# Designing a minibinder for a phosphatidic acid phosphatase type 2/haloperoxidase domain-containing protein

Target, from a Marinimicrobia bacterium: MRDYTRDPLSKKNLWGLTAITVSTGLMVYYDDKLLNASNELSNQLGWSEQTNWRMEHIGDGYLQLYVASSLIGYGLYYNDNRALQSASQIFESVFASGTIVQLIKHITGRESPFVATTPTGRWRFFPNQIDYHHRVPEYDAFPSGHISSITAMVVVLSENYPEYTFIKPLGYLAIGLNAIGMMNTGVHWISDYPIGIALGYSFAKIAVKRGRTQIKTSLKTPPSFSIYPLFISKDGFGIHMSLTL

Starting binder: MSEKEKLIEEVEELFEEALELNEELEEKLEEDDDDDDDDDDEDKMRAVLVLRNLVYFLMFYYFMHGSDKLSEKELKSMIKALKIIKSALEKLKQ

The two are predicted to dock like this:
């Protein structure tokens, strides 16, 4: 049985994790300058606050819901299992990456730019959770859930529909606009993005790979991945995730 | 418990039950594909995919809005939809 956490510790994954950690650290150092540069670019291009707000909402979940719903409708009408699998994979990857994003937010407690008390945002590691829930923007900047959501969708679509070569350039543009919009509205630092992108990418790749293993052979046993709601109390919710190795 | 709180608990229980049943059926269909000449297996797998997507759609809508922001009418509609989905999954199991 293969341990799901062991794959992140492989030599290849260890180099990937190192690169993400180093790039995040470098971005933190420059966060205030890059935030200012993003705002200046928006001003030079004449982007309104409404334009930046719309760009921020590319990753808010509604676009993901609408695209997944369109895939369900198409899959139903045309009996297209690829479309149905793609919709399922968008949901699965966004839920899974979003769960990890929430865990990290509750541990790292980073200020969003618009409420920041320091030039690059204070980090309140292991914060009081009552304070967190009362003053969310003071704690929930790192990492970006929006960038994770749009990244996951782009990866699923590009992996399942490689014949449509426009998906990647359009998807990268959407990710870039989402990133810039969130900086301009003051909800994220650029250093919030690398781990968010990595999470969205990784869970999307897992979901697509799982959907491609439809051969019923006993020669290979890929990891199974399940998402269930876990509801302990009326004041909270969660997602039960299981990994069978 | 308030009426709304009871509805919230029922929705969340139905999500768990529907997803568990959907996973059970998916695993069974993957194991029993020895009858590859049976078109019913392909139709059943497609139905499982559709029902899974409907549960995920409802979950996404539910979590995006927050359970405390959904009306009692919306929660009752979700319960009705989830009961229909669960009934369909039970029928496919037979």
């Amino acid at each position: 049985m293969r341990d799901y956490t062991r794959d992140p510790l492989s030599k290849k994954n260890l180099w990937g994790l190192t690169a993400i950690t180093v790039s995040t650290g470098l971005m933190v150092y420059y966060d205030d300058k890059l935030l200012n540069a993003s705002n200046e670019l928006s001003n030079q291009l004449g982007w309104s606050e409404q334009t930046n707000w719309r760009m921020e909402h590319i990753g808010d979940g509604y676009l993901q819901l609408y695209v997944a719903s369109s895939l369900i409708g198409y899959g139903l009408y045309y009996n297209d299992n690829r479309a149905l699998q793609s919709a399922s994979q968008i949901f699965e990857s966004v839920f899974a990456s979003g769960t990890i994003v929430q865990l990290i937010k509750h541990i790292t407690g980073r200020e969003s730019p618009f409420v920041a008390t320091t030039p690059t945002g204070r980090w309140r590691f292991f914060p009081n959770q009552i304070d967190y829930h009362h003053r969310v923007p003071e704690y929930d900047a790192f990492p970006s859930g929006h960038i994770s959501s749009i990244t996951a969708m782009v990866v699923v679509l590009s992996e399942n529909y490689p014949e449509y070569t426009f998906i990647k350039p359009l998807g990268y543009l959407a990710i870039g606009l989402n990133a810039i919009g969130m900086m301009n509205t003051g909800v994220h630092w650029i250093s919030d993005y690398p781990i968010g992108i990595a999470l969205g990418y990784s869970f999307a790749k897992i979901a697509v790979k799982r959907g491609r293993t439809q051969i019923k052979t006993s020669l290979k046993t890929p990891p199974s991945f399940s998402i269930y709601p876990l509801f302990i109390s009326k004041d909270g919710f969660g997602i039960h995730m299981s990994l069978t190795l | 418990m308030s009426e709304k709180e009871k509805l919230i608990e029922e929705v969340e229980e139905l999500f768990e039950e529907a997803l568990e049943l959907n996973e059970e059926l998916e695993e069974k269909l993957e194991e029993d594909d020895d009858d590859d000449d049976d078109d019913d297996d392909e139709d059943k797998m497609r139905a499982v995919l559709v029902l899974r997507n409907l549960v995920y759609f409802l979950m996404f809508y539910y979590f995006m809005h927050g359970s405390d922001k959904l009306s009692e009418k919306e929660l009752k509609s979700m319960i009705k939809a989830l009961k229909i989905i669960k009934s369909a999954l039970e029928k496919l199991k037979q």

All structures and binding changes here are computed predictions, not experimental observations.

## L to N at position 29, N to R at position 53

How do these changes in the binder's first and second helices fare? They are predicted to impair binding greatly, leaving no reliable pose. L29 has no steady target contact, but N53 lies against target I72 and S88 and hydrogen-bonds to the backbone of L84 and S88. Arginine may be too long for that niche. The starting design remains the current lead.

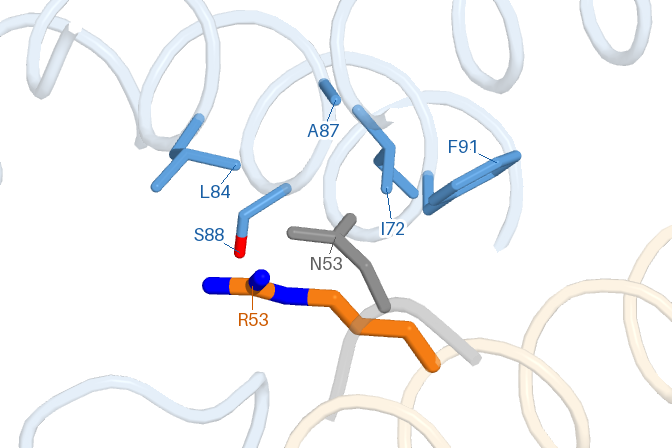
N to R at position 53 near target I72, L84 and S88, with the old side chain gray, the new orange and target residues blue. In every panel, a dashed line is a polar contact in that particular model; the discussion ignores those that don't recur across predictions.

## F to M at position 57, F to S at position 63

What follows from replacing two aromatics in helix 2? Computed binding goes up, making this the current lead. Position 57 trades target L65 for F91 as the pose shifts, perhaps helped by methionine's flexibility. Position 63 only grazes target F95 before and after. Neither change can be credited alone.

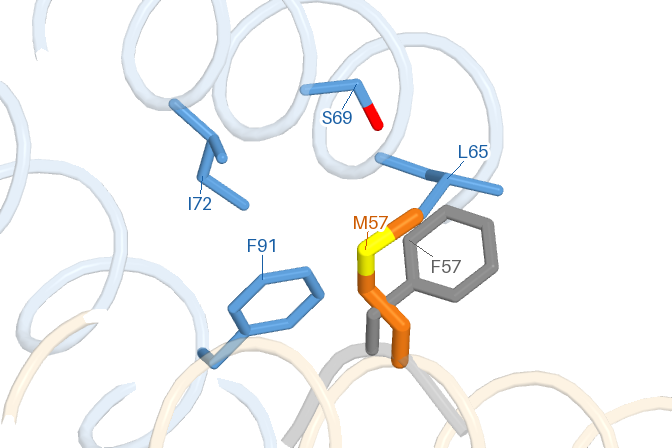
F to M at position 57, with target L65, I72 and F91.

## E to V at position 27, E to A at position 30

Does helix 1 need these acids? The variant is far superior by the score, and both changes carry forward. E27's hydrogen bond to target S224 goes, while V27 and A30 brush target Q214. Binder R52 and Y56 gain contact with target S88. Smaller, uncharged side chains may let the helices settle better.

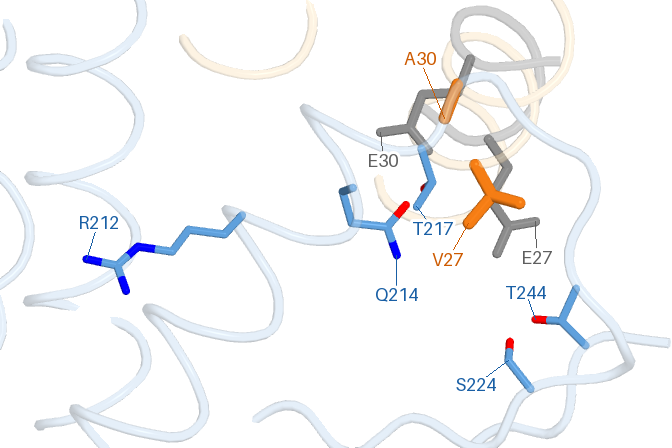
E to V at position 27 and E to A at position 30, with target R212, Q214 and S224.

## Y to M at position 56, S to A at position 77

What happens with these changes in helices 2 and 3? They are computed to be strongly unfavorable. M56 keeps tyrosine's contacts with target F91 and F95 but loses S88 and the hydrogen bond to E92. Position 77 has no steady contact, so losing the ring and hydroxyl is the likelier cause.

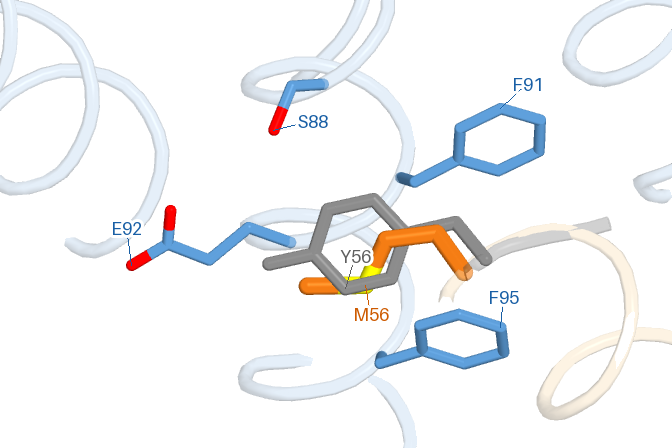
Y to M at position 56, with target S88, F91, E92 and F95.

## L to N at position 49, F to Y at position 60, M to L at position 64

How does this trio in helix 2 compare? Computed binding falls sharply. N49 loses leucine's contacts with target N81, L84 and Q85. Y60 hydrogen-bonds to the backbone of target G61 and reaches F91, V94 and F95, but leaves Y62. L64 keeps target Y62 and adds G61. The gains apparently do not offset the losses.

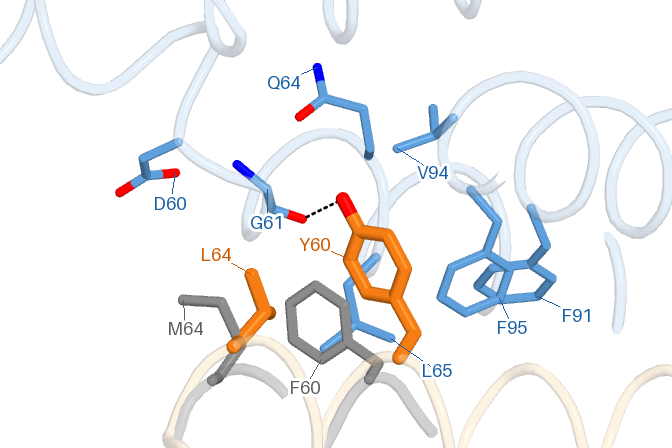
F to Y at position 60 and M to L at position 64, with target G61, L65 and F91.

## H to E at position 65, D to E at position 68, I to E at position 84

What do glutamates in helix 2, the following loop and helix 3 do? They are predicted to improve binding, and the variant becomes the current lead. None touches the target steadily, so direct contacts explain little. D68's potentially repulsive approach to target D235 disappears, and the shifted pose brings binder E26 against target R212.

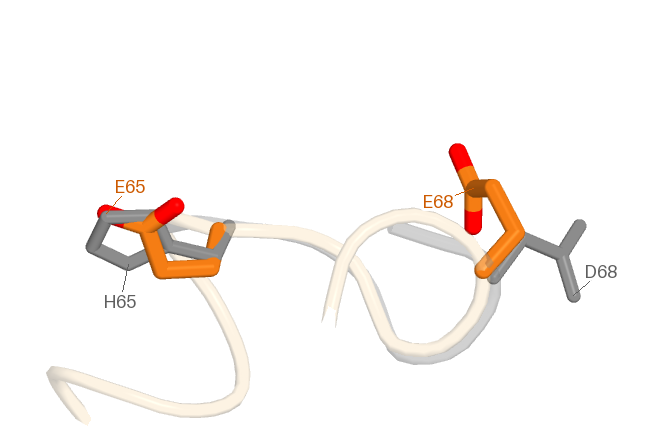
H to E at position 65 and D to E at position 68, old binder overlaid on the new pose, with no target residue close enough to draw.

## L to N at position 49, F to Y at position 60

How do these two fare with M64 retained? The variant is far inferior by the score. Of leucine's three target partners, N49 keeps only L84, suggesting that a small amide covers this patch poorly. Y60 again bonds to target G61 and leaves Y62, while binder E26 and A30 lose target R212.

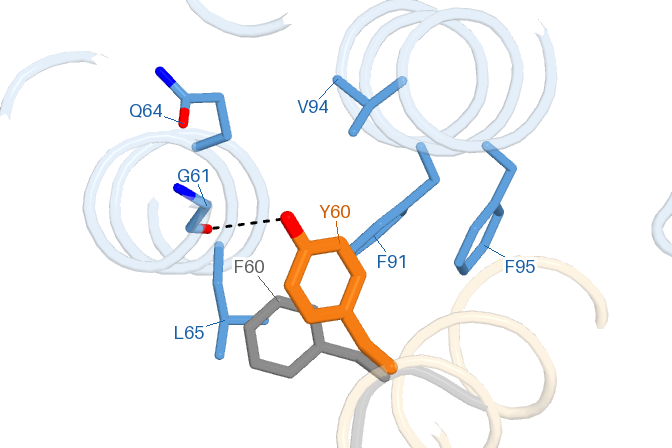
F to Y at position 60, overlaid on the new pose, with target G61, L65 and F91.

## N to A at position 53, Y to M at position 56, F to Y at position 60

What comes of altering three successive turns of helix 2? Computed binding goes down, with a different pose. A53 lacks the amide that bonds to the target backbone, though its own backbone bonds to S88. M56 loses target S88 and F95, and Y60 again bonds to G61. The new pose obscures individual effects.

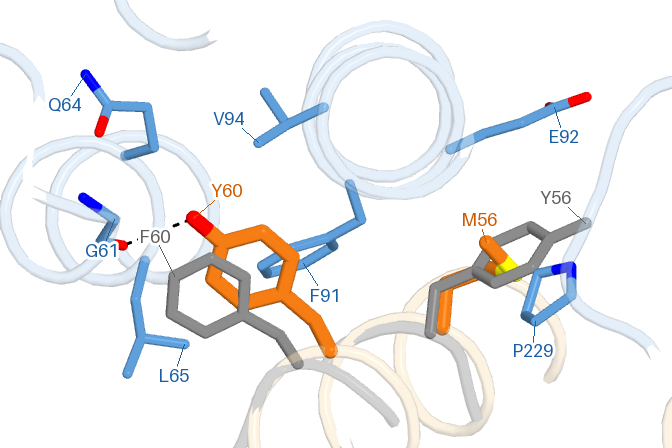
F to Y at position 60 and Y to M at position 56, overlaid on the new pose, with target G61, F91 and E92.

## L to N at position 49, R to H at position 52, F to Y at position 60

What if histidine joins the pair at 49 and 60 in helix 2? The combination is computed to be highly unfavorable. H52 hydrogen-bonds to target E92 instead of S88, N49 merely skims N81 and Q85, and Y60 bonds to G61. Binder R46 also loses target N79, suggesting that this end of the helix loosens.

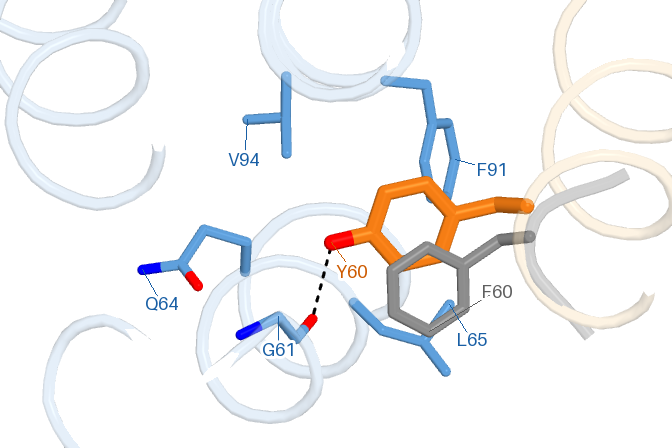
F to Y at position 60, overlaid on the new pose, with target G61, F91 and V94.

## D to M at position 33, V to A at position 50, F to Y at position 60

How does one loop change with two in helix 2 perform? It is predicted to impair binding severely. Position 33 has no steady contact either way, and Y60 bonds to target G61. A50 loses valine's hydrophobic contact with target L84, probably being too short. New hydrogen bonds elsewhere do not rescue the variant.

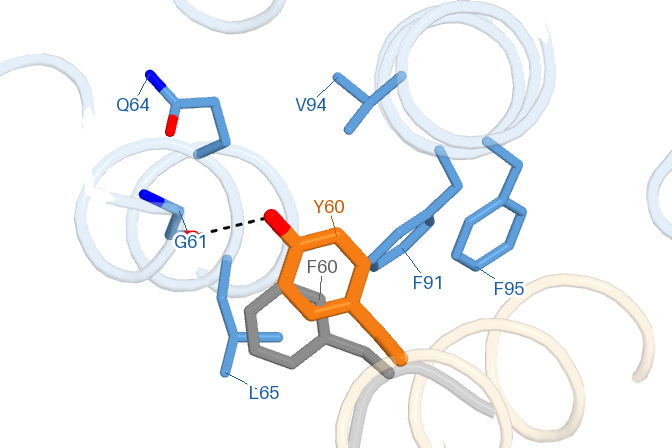
F to Y at position 60, overlaid on the new pose, with target G61, L65 and F95.

## L to F at position 19, F to Y at position 60

What does a ring in helix 1 do alongside Y60? Computed binding drops steeply. F19 reaches target Y228 and P229, where leucine has no steady partner, and Y60 bonds to G61. However, binder E26 and A30 lose target R212, so the added contacts may come at the expense of the helix's placement.

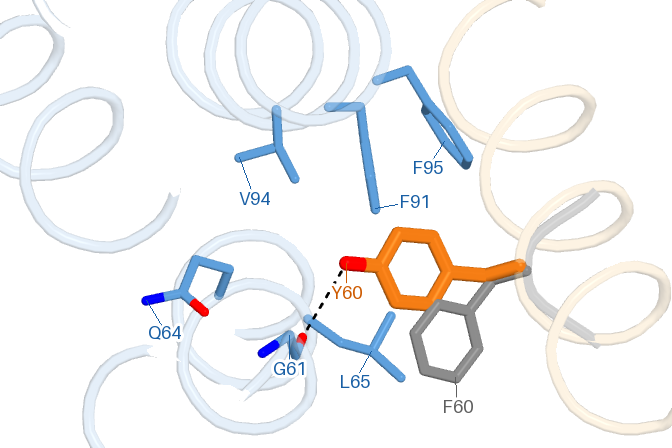
F to Y at position 60, overlaid on the new pose, with target G61, F91 and F95.

## D to S at position 40, L to E at position 49, N to A at position 53

How does helix 2 take these three changes? The variant is greatly inferior by the score. Position 40 makes no steady contact. E49 keeps only target Q85, and A53 loses the backbone hydrogen bonds to target L84 and S88. A charge beside hydrophobic L84 and a missing amide are both plausible costs.

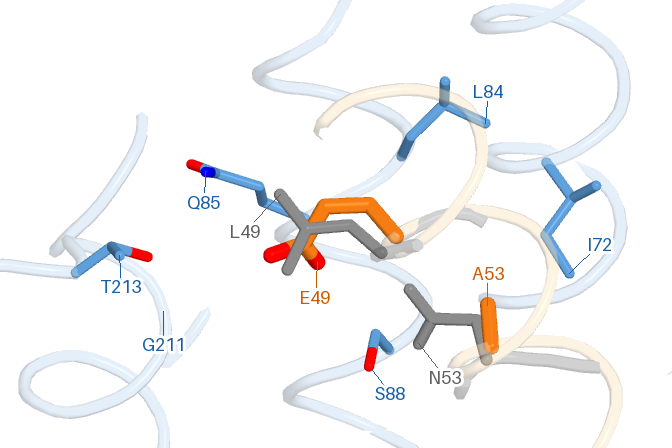
N to A at position 53 and L to E at position 49, overlaid on the new pose, with target I72, L84, Q85 and S88.

## N to A at position 53, F to Y at position 60, M to L at position 64

What does this helix 2 combination yield? A large loss of binding is predicted. A53 touches only target I72, without hydrogen bonds, although Y60 bonds to G61 and L64 adds contact there. Binder E23 also loses its salt bridge to target R210, so both helices appear to give up anchors.

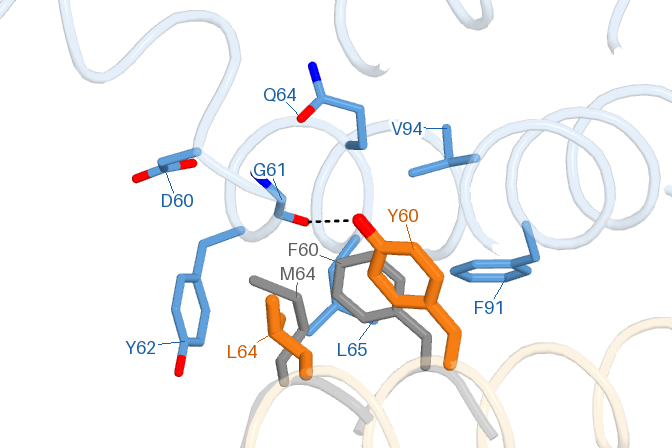
F to Y at position 60 and M to L at position 64, overlaid on the new pose, with target G61, Y62 and L65.

## D to E at position 39, F to Y at position 60, E to K at position 84

How does Y60 fare with acid exchange in helix 2 and charge reversal in helix 3? The variant is computed to be unfavorable. Binder positions 39 and 84 have no steady contacts. Y60 again bonds to target G61 and leaves Y62, and helix 1 loses two contacts with R212. This casts suspicion on the added hydroxyl without isolating it.

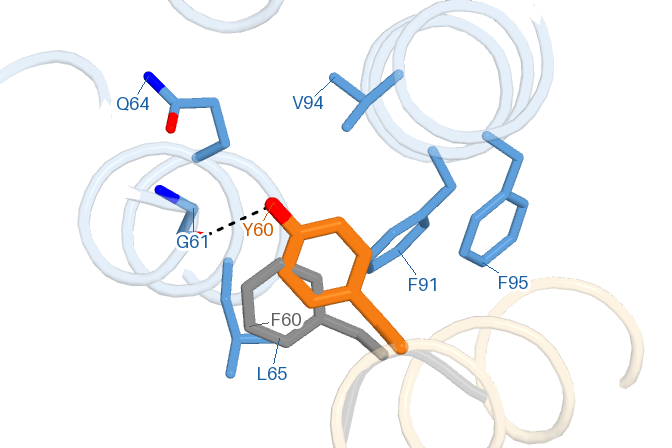
F to Y at position 60, overlaid on the new pose, with target G61, L65 and V94.

## D to A at position 34, R to H at position 52

What results from these loop and helix 2 changes? Computed binding goes down substantially. Position 34 has no steady partner. H52 keeps the hydrogen bond to target S88 but rests against E92 instead, and binder Y56 also loses S88. Arginine's length and charge may matter beyond the bond itself.

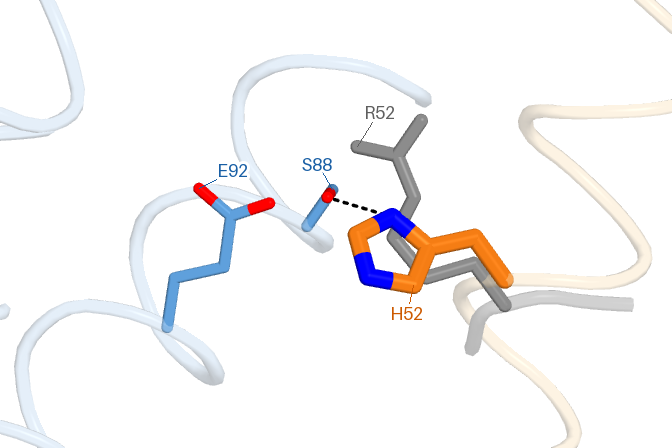
R to H at position 52, with target S88 and E92.

## L to V at position 54, E to I at position 84

Do these changes in helices 2 and 3 matter? They are predicted to impair binding. Neither position steadily touches the target before or after, so the cause is unclear. In the shifted pose, helix 1 gains target L230 and F231 but loses two contacts with R212.

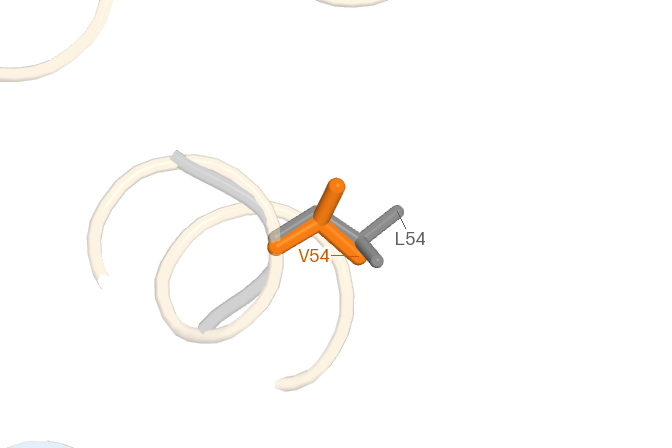
L to V at position 54, overlaid on the new pose, with no target residue close enough to draw.

## What the predictions favor

The best design carries V27, A30, M57, S63, E65, E68 and E84. It is far superior to the start by the score, with a confidently predicted interface.

Final binder: MSEKEKLIEEVEELFEEALELNEELEVKLAEDDDDDDDDDDEDKMRAVLVLRNLVYMLMFYYSMEGSEKLSEKELKSMIKALKEIKSALEKLKQ

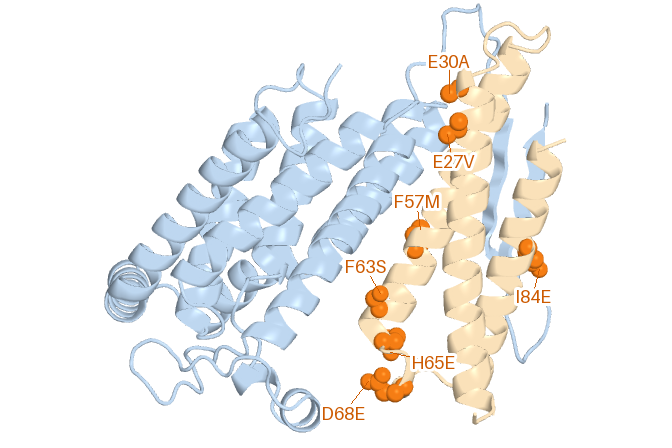
The final complex, target pale blue and binder pale orange, with side chains that differ from the start as orange spheres.

The predictions favor an interface carried by binder helix 2. At one end, R46 hydrogen-bonds to target N79 and N81, while hydrophobic L49 and V50 cover L84. In the middle, long R52 engages target S88, and N53's compact amide bonds to the target backbone. Farther along, aromatic Y56 and F60, with flexible M57, M59 and M64, cover target Y62, L65, F91 and F95. On helix 1, acidic E23 pairs with target R210, while E26 and the small, nonpolar V27 and A30 rest against R212.

The predictions disfavor variants with polar residues at binder position 49, alanine at 50, histidine at 52, alanine or arginine at 53, methionine at 56 or tyrosine at 60, although none of these changes is tested alone. They also caution against gaining new contacts while helix 1 slips away from target R212.